The target, a winged helix-turn-helix domain-containing protein from Bacteroidota, had the sequence: MLKEKAGVIAGNIWNALNETEGMTAKQLKKATKLVDKDLFLGLGWLLREDKVSAEEVEGELFIKLI

The starting binder was an antibody Fv: VH: QVQLVQSGAEVKKPGSSVKVSCKASGGIFLVYTISWVRQAPGQGLEWMGWIKIIEDTANYAQKFQGRVIITADESSNTAYMELNSLKSEDTAVYYCAKESRKYRDGSRRSSIRAFAIWGQGTMVTVSS VL: DIVLTQTPLSLPVSLGDQASISCRSSQSLVDSNGNTYLHWYLQKPGQSPKLLIYKVSNRASGVPDRFSGSGSGTDFTLKISRVEAEDLGVYFCSQTIDPPPYTFGAGTKLELK

The two are predicted to dock like this:
């Protein structure tokens, strides 16, 4: 149930990131229409699988595919 | 799959403006980069500019700087190209095209940057 | 602006012939990551351009293997091993290296003798 949801969310995030060279968490949230808890649930999945990098740039979290 | 559908043909007088629409379906419009490319009758292809929709930023070829405005409307999944102060040499078919996505493969990442998806084109005729 | 020079501008063929189209760039199309942003499109009469080859030698989805691309730096070639009727039209090379503008070659018309 939650694991399936997390997988679907991770897929949506991946598809959004695959259109760009990366984006801020705010932009990613806007593109995926996710609330904070779901966004970070999906990001956690992608981070665990080494599919994304996330780094803080000038106080903003920037995410991109690796 | 992603599709781009453009507005219909237009006939315009010199000095007027035209605004061509490009409606996207089948993906996440907000993260697209949409380019506009034109082709005068019997001529080659000419890139006019792009919009990166998530950033709400546009870049224009210098030839069109000051005459072209490229915008996007998130609520309708539609990009627009407006060309002002029309002249007879602006008679052309105008295409919108989506830049192909960055694709990750077994080498971790690869960038494509080609125009894989094109609208059907919009003929704009400028005559007096 | 990067100038792409295509030769020939017109290429008369018979069906079954091999065809070869050249594209020369006024400057290198290799970015700092080693990617070469030279692409090939086919435009059939009355249609939008269609992507054939991206980044020199990669066939787009659904493109037959009789199409191949090669080259490096500033000199590039598109080859068709056995021309079929569906291959007739105008071929454009294109570059998308940053910074813009992005540019196209003038086109090569592949037509029957």
């Amino acid at each position: 149930m939650l694991k399936e949801k997390a997988g679907v969310i991770a897929g949506n995030i991946w598809n959004a990131l695959n259109e760009t060279e990366g984006m801020t968490a705010k932009q990613l949230k806007k593109a995926t229409k996710l609330v904070d808890k779901d966004l970070f649930l999906g990001l956690g999945w992608l981070l665990r699988e080494d599919k994304v990098s996330a780094e803080e740039v000038e106080g903003e979290l920037f995410i991109k595919l690796i | 799959q992603v599709q781009l559908v453009q507005s219909g043909a237009e006939v315009k007088k010199p000095g007027s403006s035209v605004k061509v629409s490009c409606k996207a379906s089948g993906g996440i419009f907000l993260v697209y980069t949409i380019s506009w490319v034109r082709q005068a009758p019997g001529q080659g292809l000419e890139w006019m500019g792009w919009i990166k929709i998530i950033e709400d930023t546009a870049n224009y070829a210098q030839k069109f700087q000051g005459r072209v405005i490229i915008t996007a409307d998130e609520s309708s999944n539609t990009a627009y190209m407006e060309l002002n102060s029309l002249k007879s040499e602006d008679t052309a078919v105008y295409y919108c095209a989506k830049e192909s996505r960055k694709y990750r493969d077994g080498s971790r990442r690869s960038s494509i940057r080609a125009f894989a998806i094109w609208g059907q084109g919009t003929m704009v005729t400028v005559s007096s | 602006d990067i100038v792409l020079t295509q030769t020939p501008l017109s290429l008369p063929v018979s069906l079954g012939d091999q065809a070869s189209i050249s594209c020369r760039s006024s400057q290198s199309l290799v970015d700092s990551n080693g990617n070469t942003y030279l692409h090939w499109y086919l435009q059939k009469p009355g249609q939008s351009p269609k992507l054939l080859i991206y980044k020199v030698s990669n066939r787009a989805s659904g493109v037959p293997d009789r199409f191949s691309g090669s080259g490096s730096g500033t000199d590039f070639t598109l080859k068709i091993s056995r021309v079929e009727a569906e291959d007739l039209g105008v071929y454009f090379c294109s570059q998308t290296i940053d910074p813009p503008p992005y540019t196209f070659g003038a086109g090569t018309k592949l037509e029957l003798k």

Binder residues are marked HC (heavy chain) or LC (light chain) and numbered sequentially along each chain; unmarked residues belong to the target. The site centred on the helical residues Ala16, Asn18 and Glu19, contacted by CDR-H1 and CDR-H3, and extended to Gln27, Lys30 and Ala31, contacted by CDR-H1, CDR-H2 and framework HC Glu74. All structures and binding effects described here were computed, not measured. Each mutant was built from, and compared with, the best design so far, termed the reference.

The first mutant had isoleucine in place of HC Val31, tyrosine in place of HC Arg104, serine in place of HC Arg108 and arginine in place of LC Ser32. The valine had rested against Glu19 and HC Arg104 had grazed Trp14 and Asn18; the others had no stable contacts. It ranked far lower. No reliable binding mode emerged, leaving the cause unassigned.

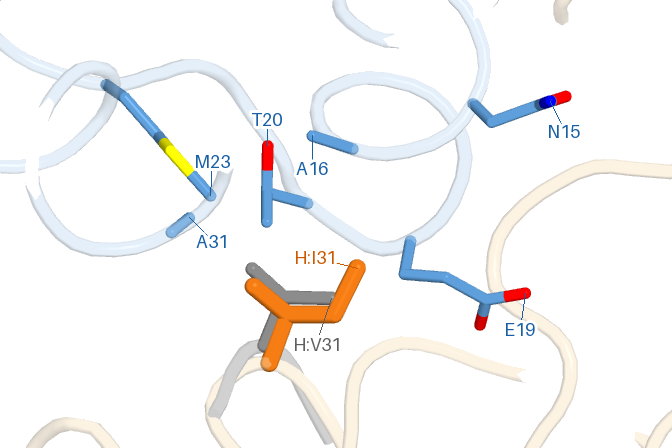
Isoleucine (orange) in place of HC Val31 (gray), with target residues including Ala16, Glu19 and Met23 in blue. These views use one predicted model apiece and draw its polar contacts as dashes; the text goes by what most predictions agree on, which may be fewer bonds.

The second carried serine in place of HC Leu30, valine in place of HC Ile54, arginine in place of HC Lys102 and glycine in place of HC Ser107. The leucine had lain against Lys30 and Ala31, the isoleucine against Gln27, and the lysine lightly against Asn18; HC Ser107 was free. Predicted binding was reduced. The arginine hydrogen-bonded to the Thr20 backbone and the valine still reached Gln27, but HC Ser30 only brushed Ala31. Lost nonpolar packing may have outweighed the gains.

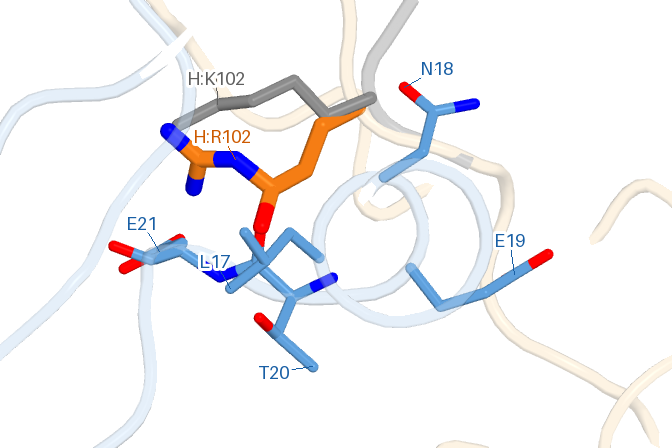
Arginine in place of HC Lys102, with target residues Leu17 to Glu21.

Glutamine in place of HC Lys102 was then paired with alanine in place of HC Ser111, CDR-H3 residues that had skimmed Asn18 and Glu21, respectively. Predicted affinity was higher, and this mutant became the reference. The glutamine hydrogen-bonded to the backbone of Leu17 and Thr20, and its main chain to that of Asn18. The alanine met Glu21, while HC Arg104 and HC Arg109 gained bonds to the Ile66 backbone. A neutral amide plausibly suited the exposed main chain, although neither replacement was tested alone.

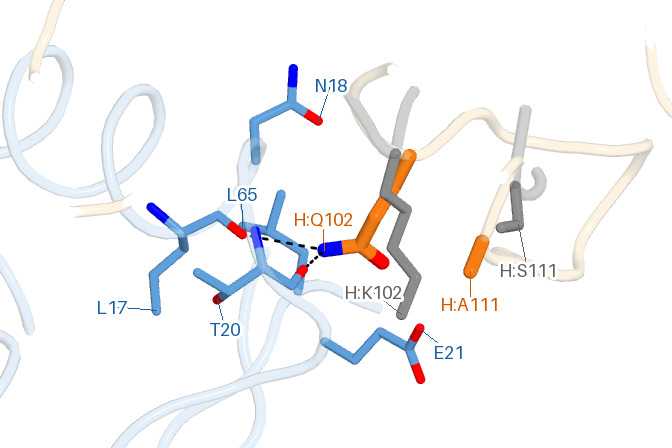
Glutamine in place of HC Lys102 and alanine in place of HC Ser111, with Leu17, Asn18, Thr20 and Glu21.

The fourth mutant combined tryptophan in place of HC Leu30, phenylalanine in place of HC Tyr32, valine in place of HC Ile54 and leucine in place of HC Glu55. HC Leu30 had touched Lys30 and Ala31, the tyrosine Glu19, and the other two Gln27, the glutamate only faintly. The set was predicted to be very harmful. The complex could not be modelled with confidence; crowding by tryptophan was one possible cause.

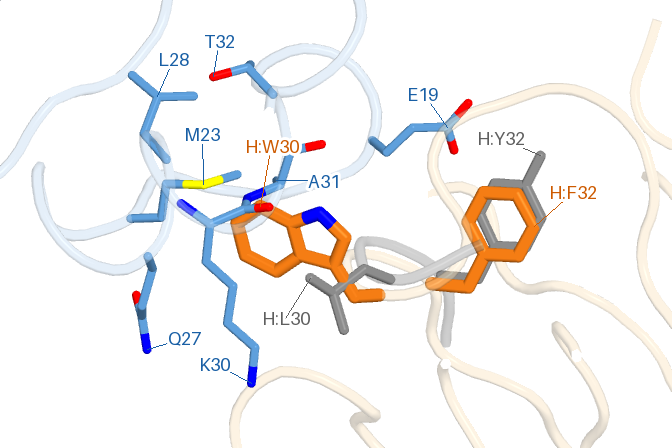
Tryptophan in place of HC Leu30 and phenylalanine in place of HC Tyr32, overlaid on the reference pose with Glu19, Lys30 and Ala31.

Phenylalanine in place of HC Tyr32, which lay against Glu19, was next joined by lysine in place of HC Ser100, which had no lasting contact. Predicted binding was essentially unchanged, and the reference was kept. The ring still met Glu19 and the lysine found no partner, suggesting that the tyrosine hydroxyl was dispensable.

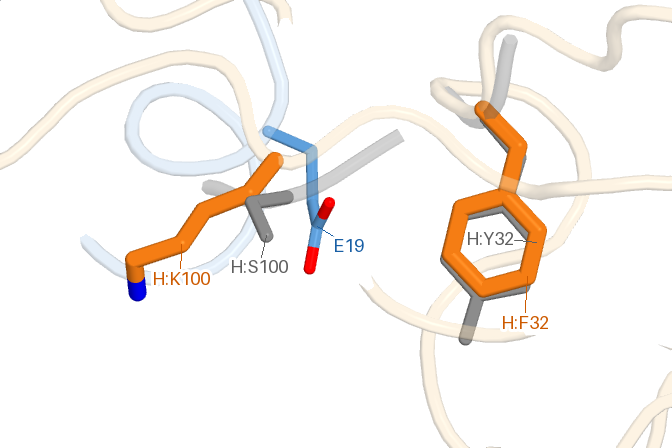
Phenylalanine in place of HC Tyr32 and lysine in place of HC Ser100, with Glu19.

The sixth mutant had leucine in place of HC Tyr32, beside Glu19, and valine in place of HC Gln102, which bonded to the Leu17, Asn18 and Thr20 backbone. It ranked lower. The leucine scarcely reached Glu19, the valine lay against Glu21 without those bonds, and HC Arg109 lost its bond to Ile66. Losing the ring, the amide or both could account for this.

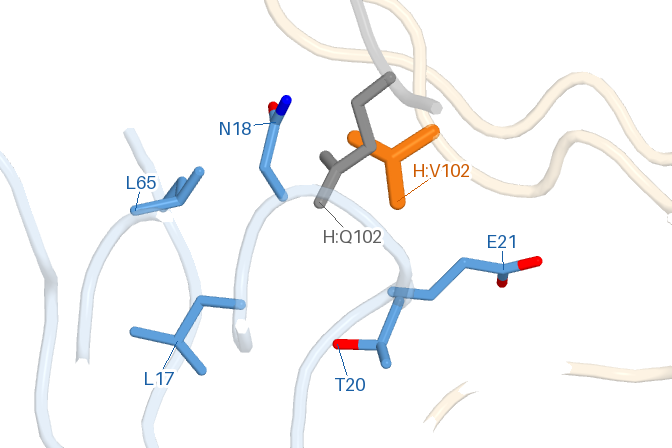
Valine in place of HC Gln102, with Leu17, Asn18, Thr20 and Glu21.

The seventh introduced tryptophan in place of HC Ile28, lysine in place of HC Ile54, histidine in place of HC Lys98 and serine in place of HC Arg101. HC Ile28 had contacted Ala16 and Ala31, HC Ile54 Gln27, and the arginine Asn18 and Glu19, while HC Lys98 formed a salt bridge with Glu19. Predicted affinity was much lower. No dependable pose was found, perhaps because of the added bulk or the removal of positive charge around Glu19.

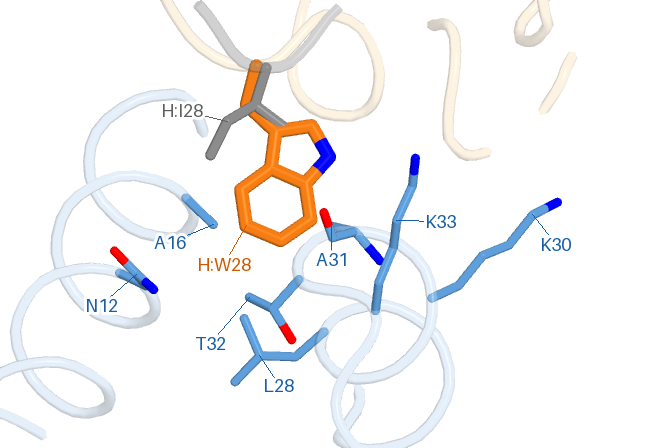
Tryptophan in place of HC Ile28, overlaid on the reference pose with Ala16, Ala31 and their neighbours.

The eighth had phenylalanine in place of HC Ile28, between Ala16 and Ala31, and isoleucine in place of HC Arg101, alongside Asn18 and Glu19. The pair was expected to reduce affinity sharply. Again the pose was uncertain. Both this mutant and the previous one had added an aromatic ring and removed the arginine, so the two effects could not be separated.

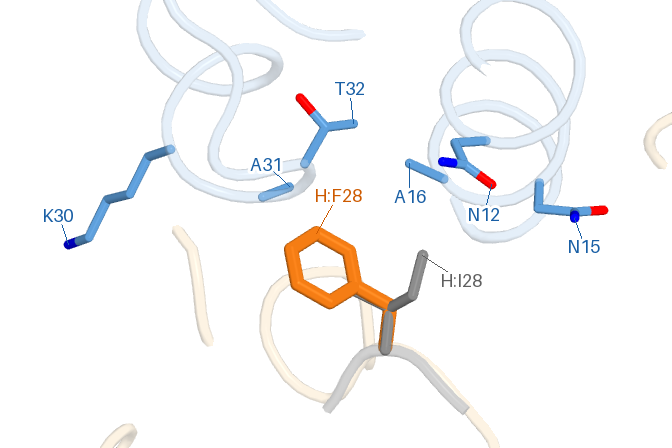
Phenylalanine in place of HC Ile28, overlaid on the reference pose with Asn15, Ala16 and Ala31.

Tyrosine in place of HC Gln102, the backbone-binding residue, was combined with asparagine in place of HC Tyr103, which had no stable partner. Predicted binding was reduced. The new tyrosine spread over Asn18 to Glu21 without the glutamine's hydrogen bonds, and the contacts of HC Arg109 with Ile66 and HC Ala111 with Glu21 weakened. Broader packing apparently did not substitute for polar pairing.

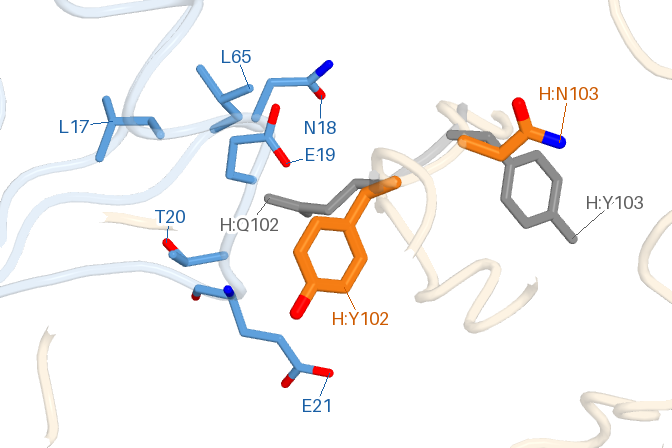
Tyrosine in place of HC Gln102 and asparagine in place of HC Tyr103, with Leu17 to Glu21.

The tenth mutant had only isoleucine in place of HC Val31, which sat against Ala16 and Glu19. It ranked far lower. That one added carbon left no credible pose, implying a tight fit against the helix, and might also have sufficed to explain the first mutant.

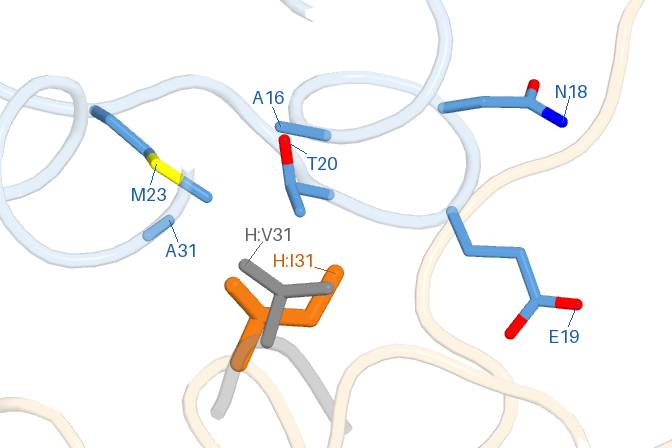
Isoleucine in place of HC Val31, with Ala16, Glu19, Met23 and Ala31.

The eleventh brought together phenylalanine in place of HC Tyr32, proline in place of HC Ile53, lysine in place of HC Ser100 and lysine in place of HC Arg104. The tyrosine had touched Glu19 and the arginine had bonded to the Ile66 backbone; the others lacked steady contacts. Predicted binding was greatly improved, and all four entered the reference. The ring and HC Lys104 kept those contacts. HC Arg101 shifted from Asn18 to Thr20 and formed a salt bridge with Glu21, while HC Gln102 lost its bond to Asn18. Since the replacements at HC 32 and 100 had been neutral together, the proline, HC Lys104 or the combination probably mattered, perhaps by reshaping the loops.

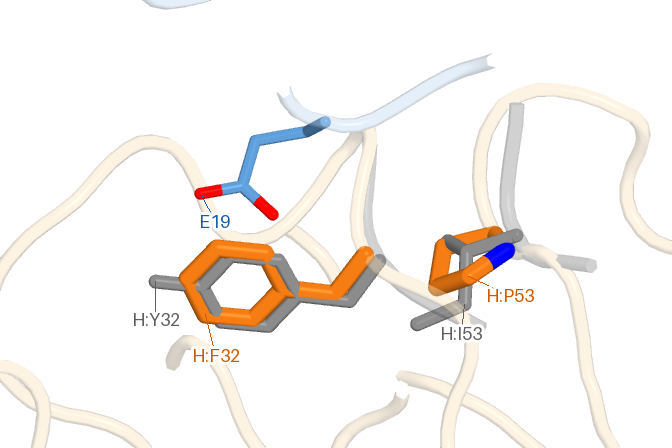
Phenylalanine in place of HC Tyr32 and proline in place of HC Ile53, with Glu19.

Aspartate in place of HC Glu55 shortened a CDR-H2 side chain that grazed Gln27. This was predicted to be harmful. The light contact persisted, HC Ile54 gained a backbone hydrogen bond to Lys30, and HC Ile28 lost Ala31. These shifts offered no clear explanation.

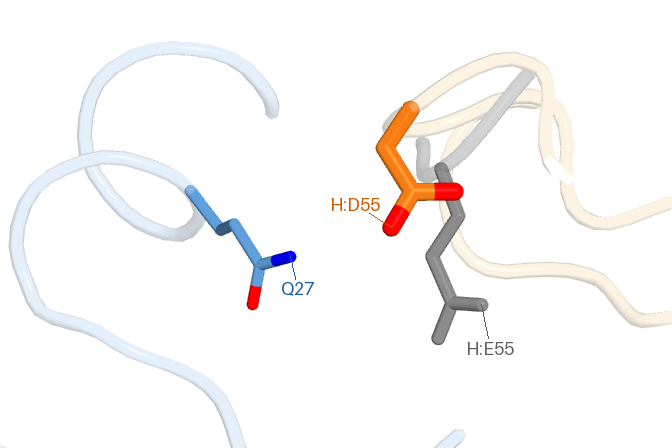
Aspartate in place of HC Glu55, with Gln27.

The thirteenth mutant had histidine in place of HC Lys98, the salt-bridge partner of Glu19, and phenylalanine in place of HC Ala111, which just reached Glu21. Predicted affinity was far lower. The phenylalanine met Glu21, but the histidine offered Glu19 only a hydrogen bond, and CDR-H1 lost packing against Ala16 and Ala31. A mostly neutral histidine was probably a poor match for the carboxylate, though the added ring may have contributed.

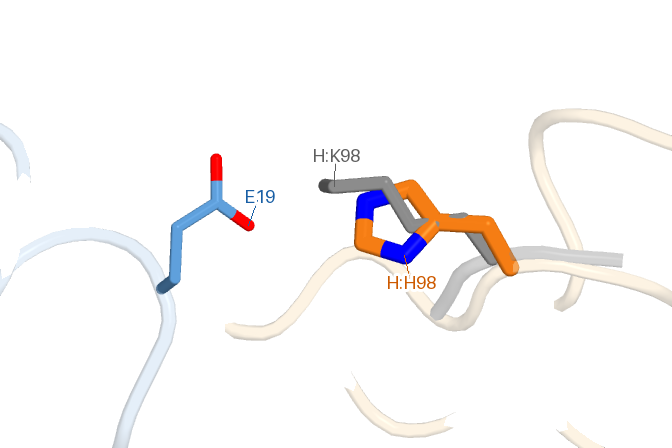
Histidine in place of HC Lys98, with Glu19.

Isoleucine in place of HC Glu99 altered a CDR-H3 residue in marginal contact with Glu19. The mutant ranked much lower. The isoleucine made no stable contact and HC Ile28 lost Ala31, too little to explain the drop. The glutamate may have supported the loop's conformation.

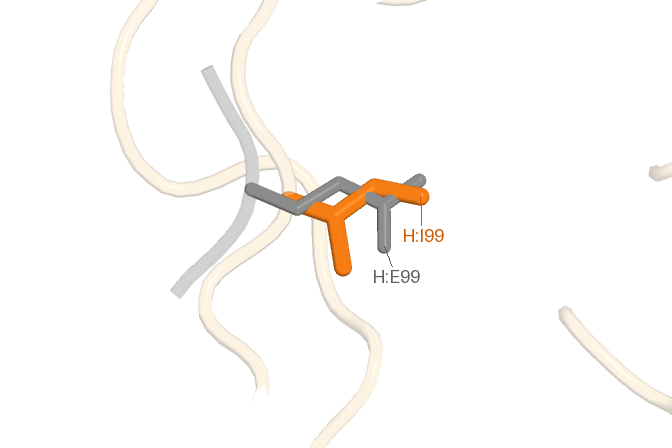
Isoleucine in place of HC Glu99, with no target residue near enough to be drawn.

The fifteenth carried proline in place of HC Arg101, tyrosine in place of both HC Gln102 and HC Arg109, and isoleucine in place of HC Ala111. These had supplied, respectively, the Glu21 salt bridge, bonds to the Leu17 and Thr20 backbone, contacts with Asn18 and Leu65, and a slight touch on Glu21. The changes were expected to reduce affinity substantially. HC Tyr109 hydrogen-bonded to Trp14 and lay against Leu65 and Ile66, and the isoleucine met Glu21, but the salt bridge and backbone bonds disappeared. The new packing seemingly could not compensate.

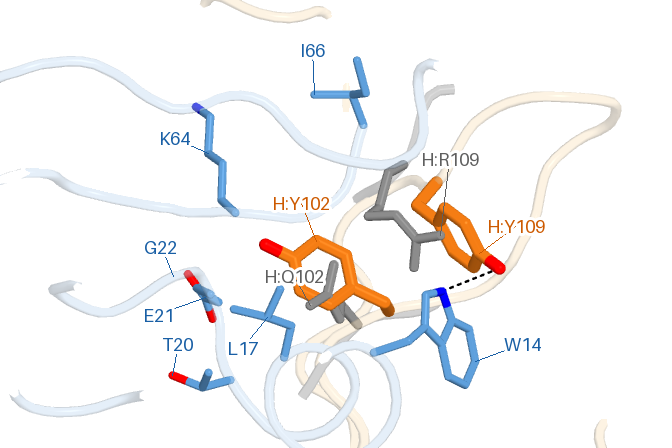
Tyrosine in place of HC Gln102 and HC Arg109, with Trp14, Thr20, Glu21 and Ile66.

Lysine in place of HC Tyr103 changed a CDR-H3 position with no steady target contact. Predicted affinity was higher, and the replacement joined the reference. The lysine likewise had no partner, so direct contacts did not explain the gain; longer-range attraction to Glu19 and Glu21 was conceivable. HC Ile28 lost Ala31 here too, suggesting that this contact was expendable.

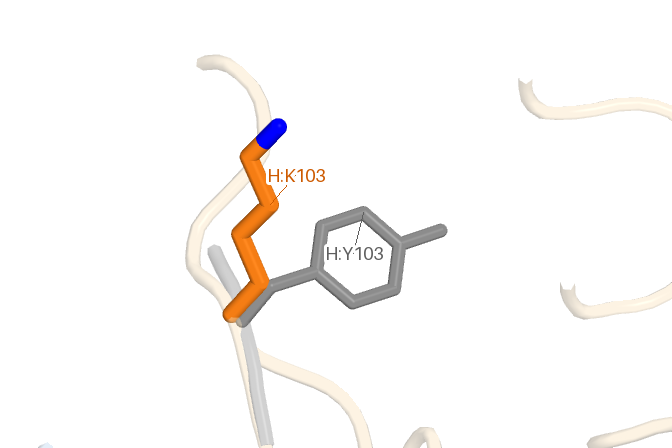
Lysine in place of HC Tyr103, with no target residue close enough to appear.

The seventeenth mutant had alanine in place of HC Val31, leucine in place of HC Phe32, histidine in place of HC Arg109 and glutamate in place of HC Ala111. The valine had contacted Ala16, Glu19 and Met23, the ring Glu19, the arginine Leu65 and Ile66, and HC Ala111, lightly, Glu21. Predicted binding was greatly reduced. The new alanine missed Met23, the histidine disengaged, and the glutamate approached Glu21, whose salt bridge with HC Arg113 vanished. Charge repulsion and lost packing probably both contributed.

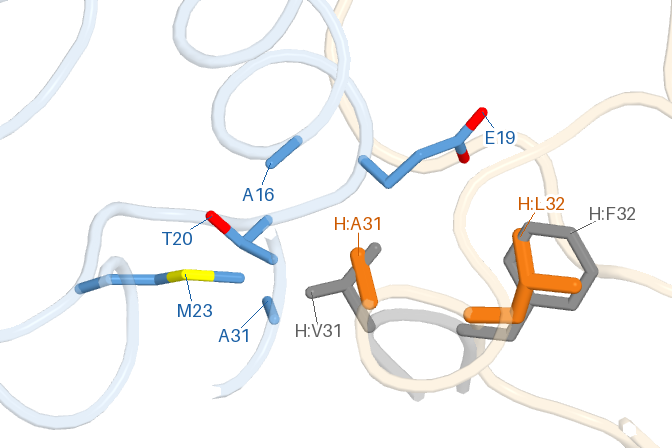
Alanine in place of HC Val31 and leucine in place of HC Phe32, with Ala16, Glu19 and Met23.

The sixteenth mutant was thus the best overall, ranking far higher than the start with a confidently modelled interface. It carried HC Phe32, Pro53, Lys100, Gln102, Lys103, Lys104 and Ala111, in the sequence: VH: QVQLVQSGAEVKKPGSSVKVSCKASGGIFLVFTISWVRQAPGQGLEWMGWIKPIEDTANYAQKFQGRVIITADESSNTAYMELNSLKSEDTAVYYCAKEKRQKKDGSRRSAIRAFAIWGQGTMVTVSS VL: DIVLTQTPLSLPVSLGDQASISCRSSQSLVDSNGNTYLHWYLQKPGQSPKLLIYKVSNRASGVPDRFSGSGSGTDFTLKISRVEAEDLGVYFCSQTIDPPPYTFGAGTKLELK

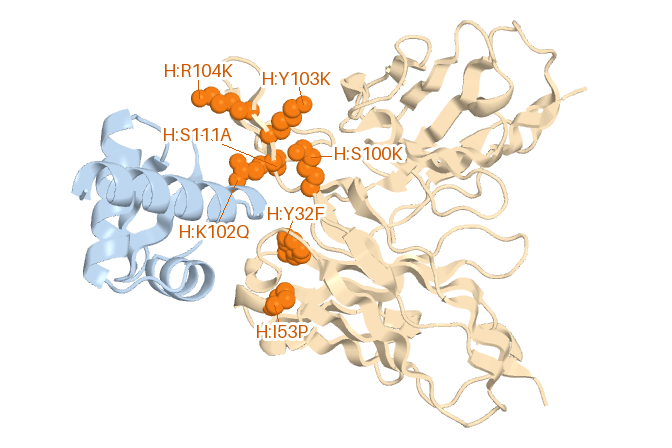
The final complex, with the target pale blue, the binder pale orange and side chains differing from the start as orange spheres.

Overall, the predictions favored positive charge facing the target's glutamates, with HC Lys98 at Glu19 and HC Arg101 and HC Arg113 at Glu21. They also favored glutamine at HC 102 for the Leu17 and Thr20 backbone, and arginine at HC 109 for Ile66. The helices suited moderately sized aliphatic residues, namely HC Ile28 at Asn15 and Ala16, HC Leu30 at Lys30 and Ala31, HC Val31 at Ala16, Glu19 and Met23, and HC Ile54 at Gln27 and Lys30, alongside an aromatic ring at HC 32. Single replacements supported lysine at HC 103 and argued against enlarging HC Val31, shortening HC Glu55 or making HC Glu99 hydrophobic. Combined replacements argued, less firmly, against aromatics at HC 28 and 30, bulk or negative charge at HC 111, and trading the polar contacts of CDR-H3 for packing alone.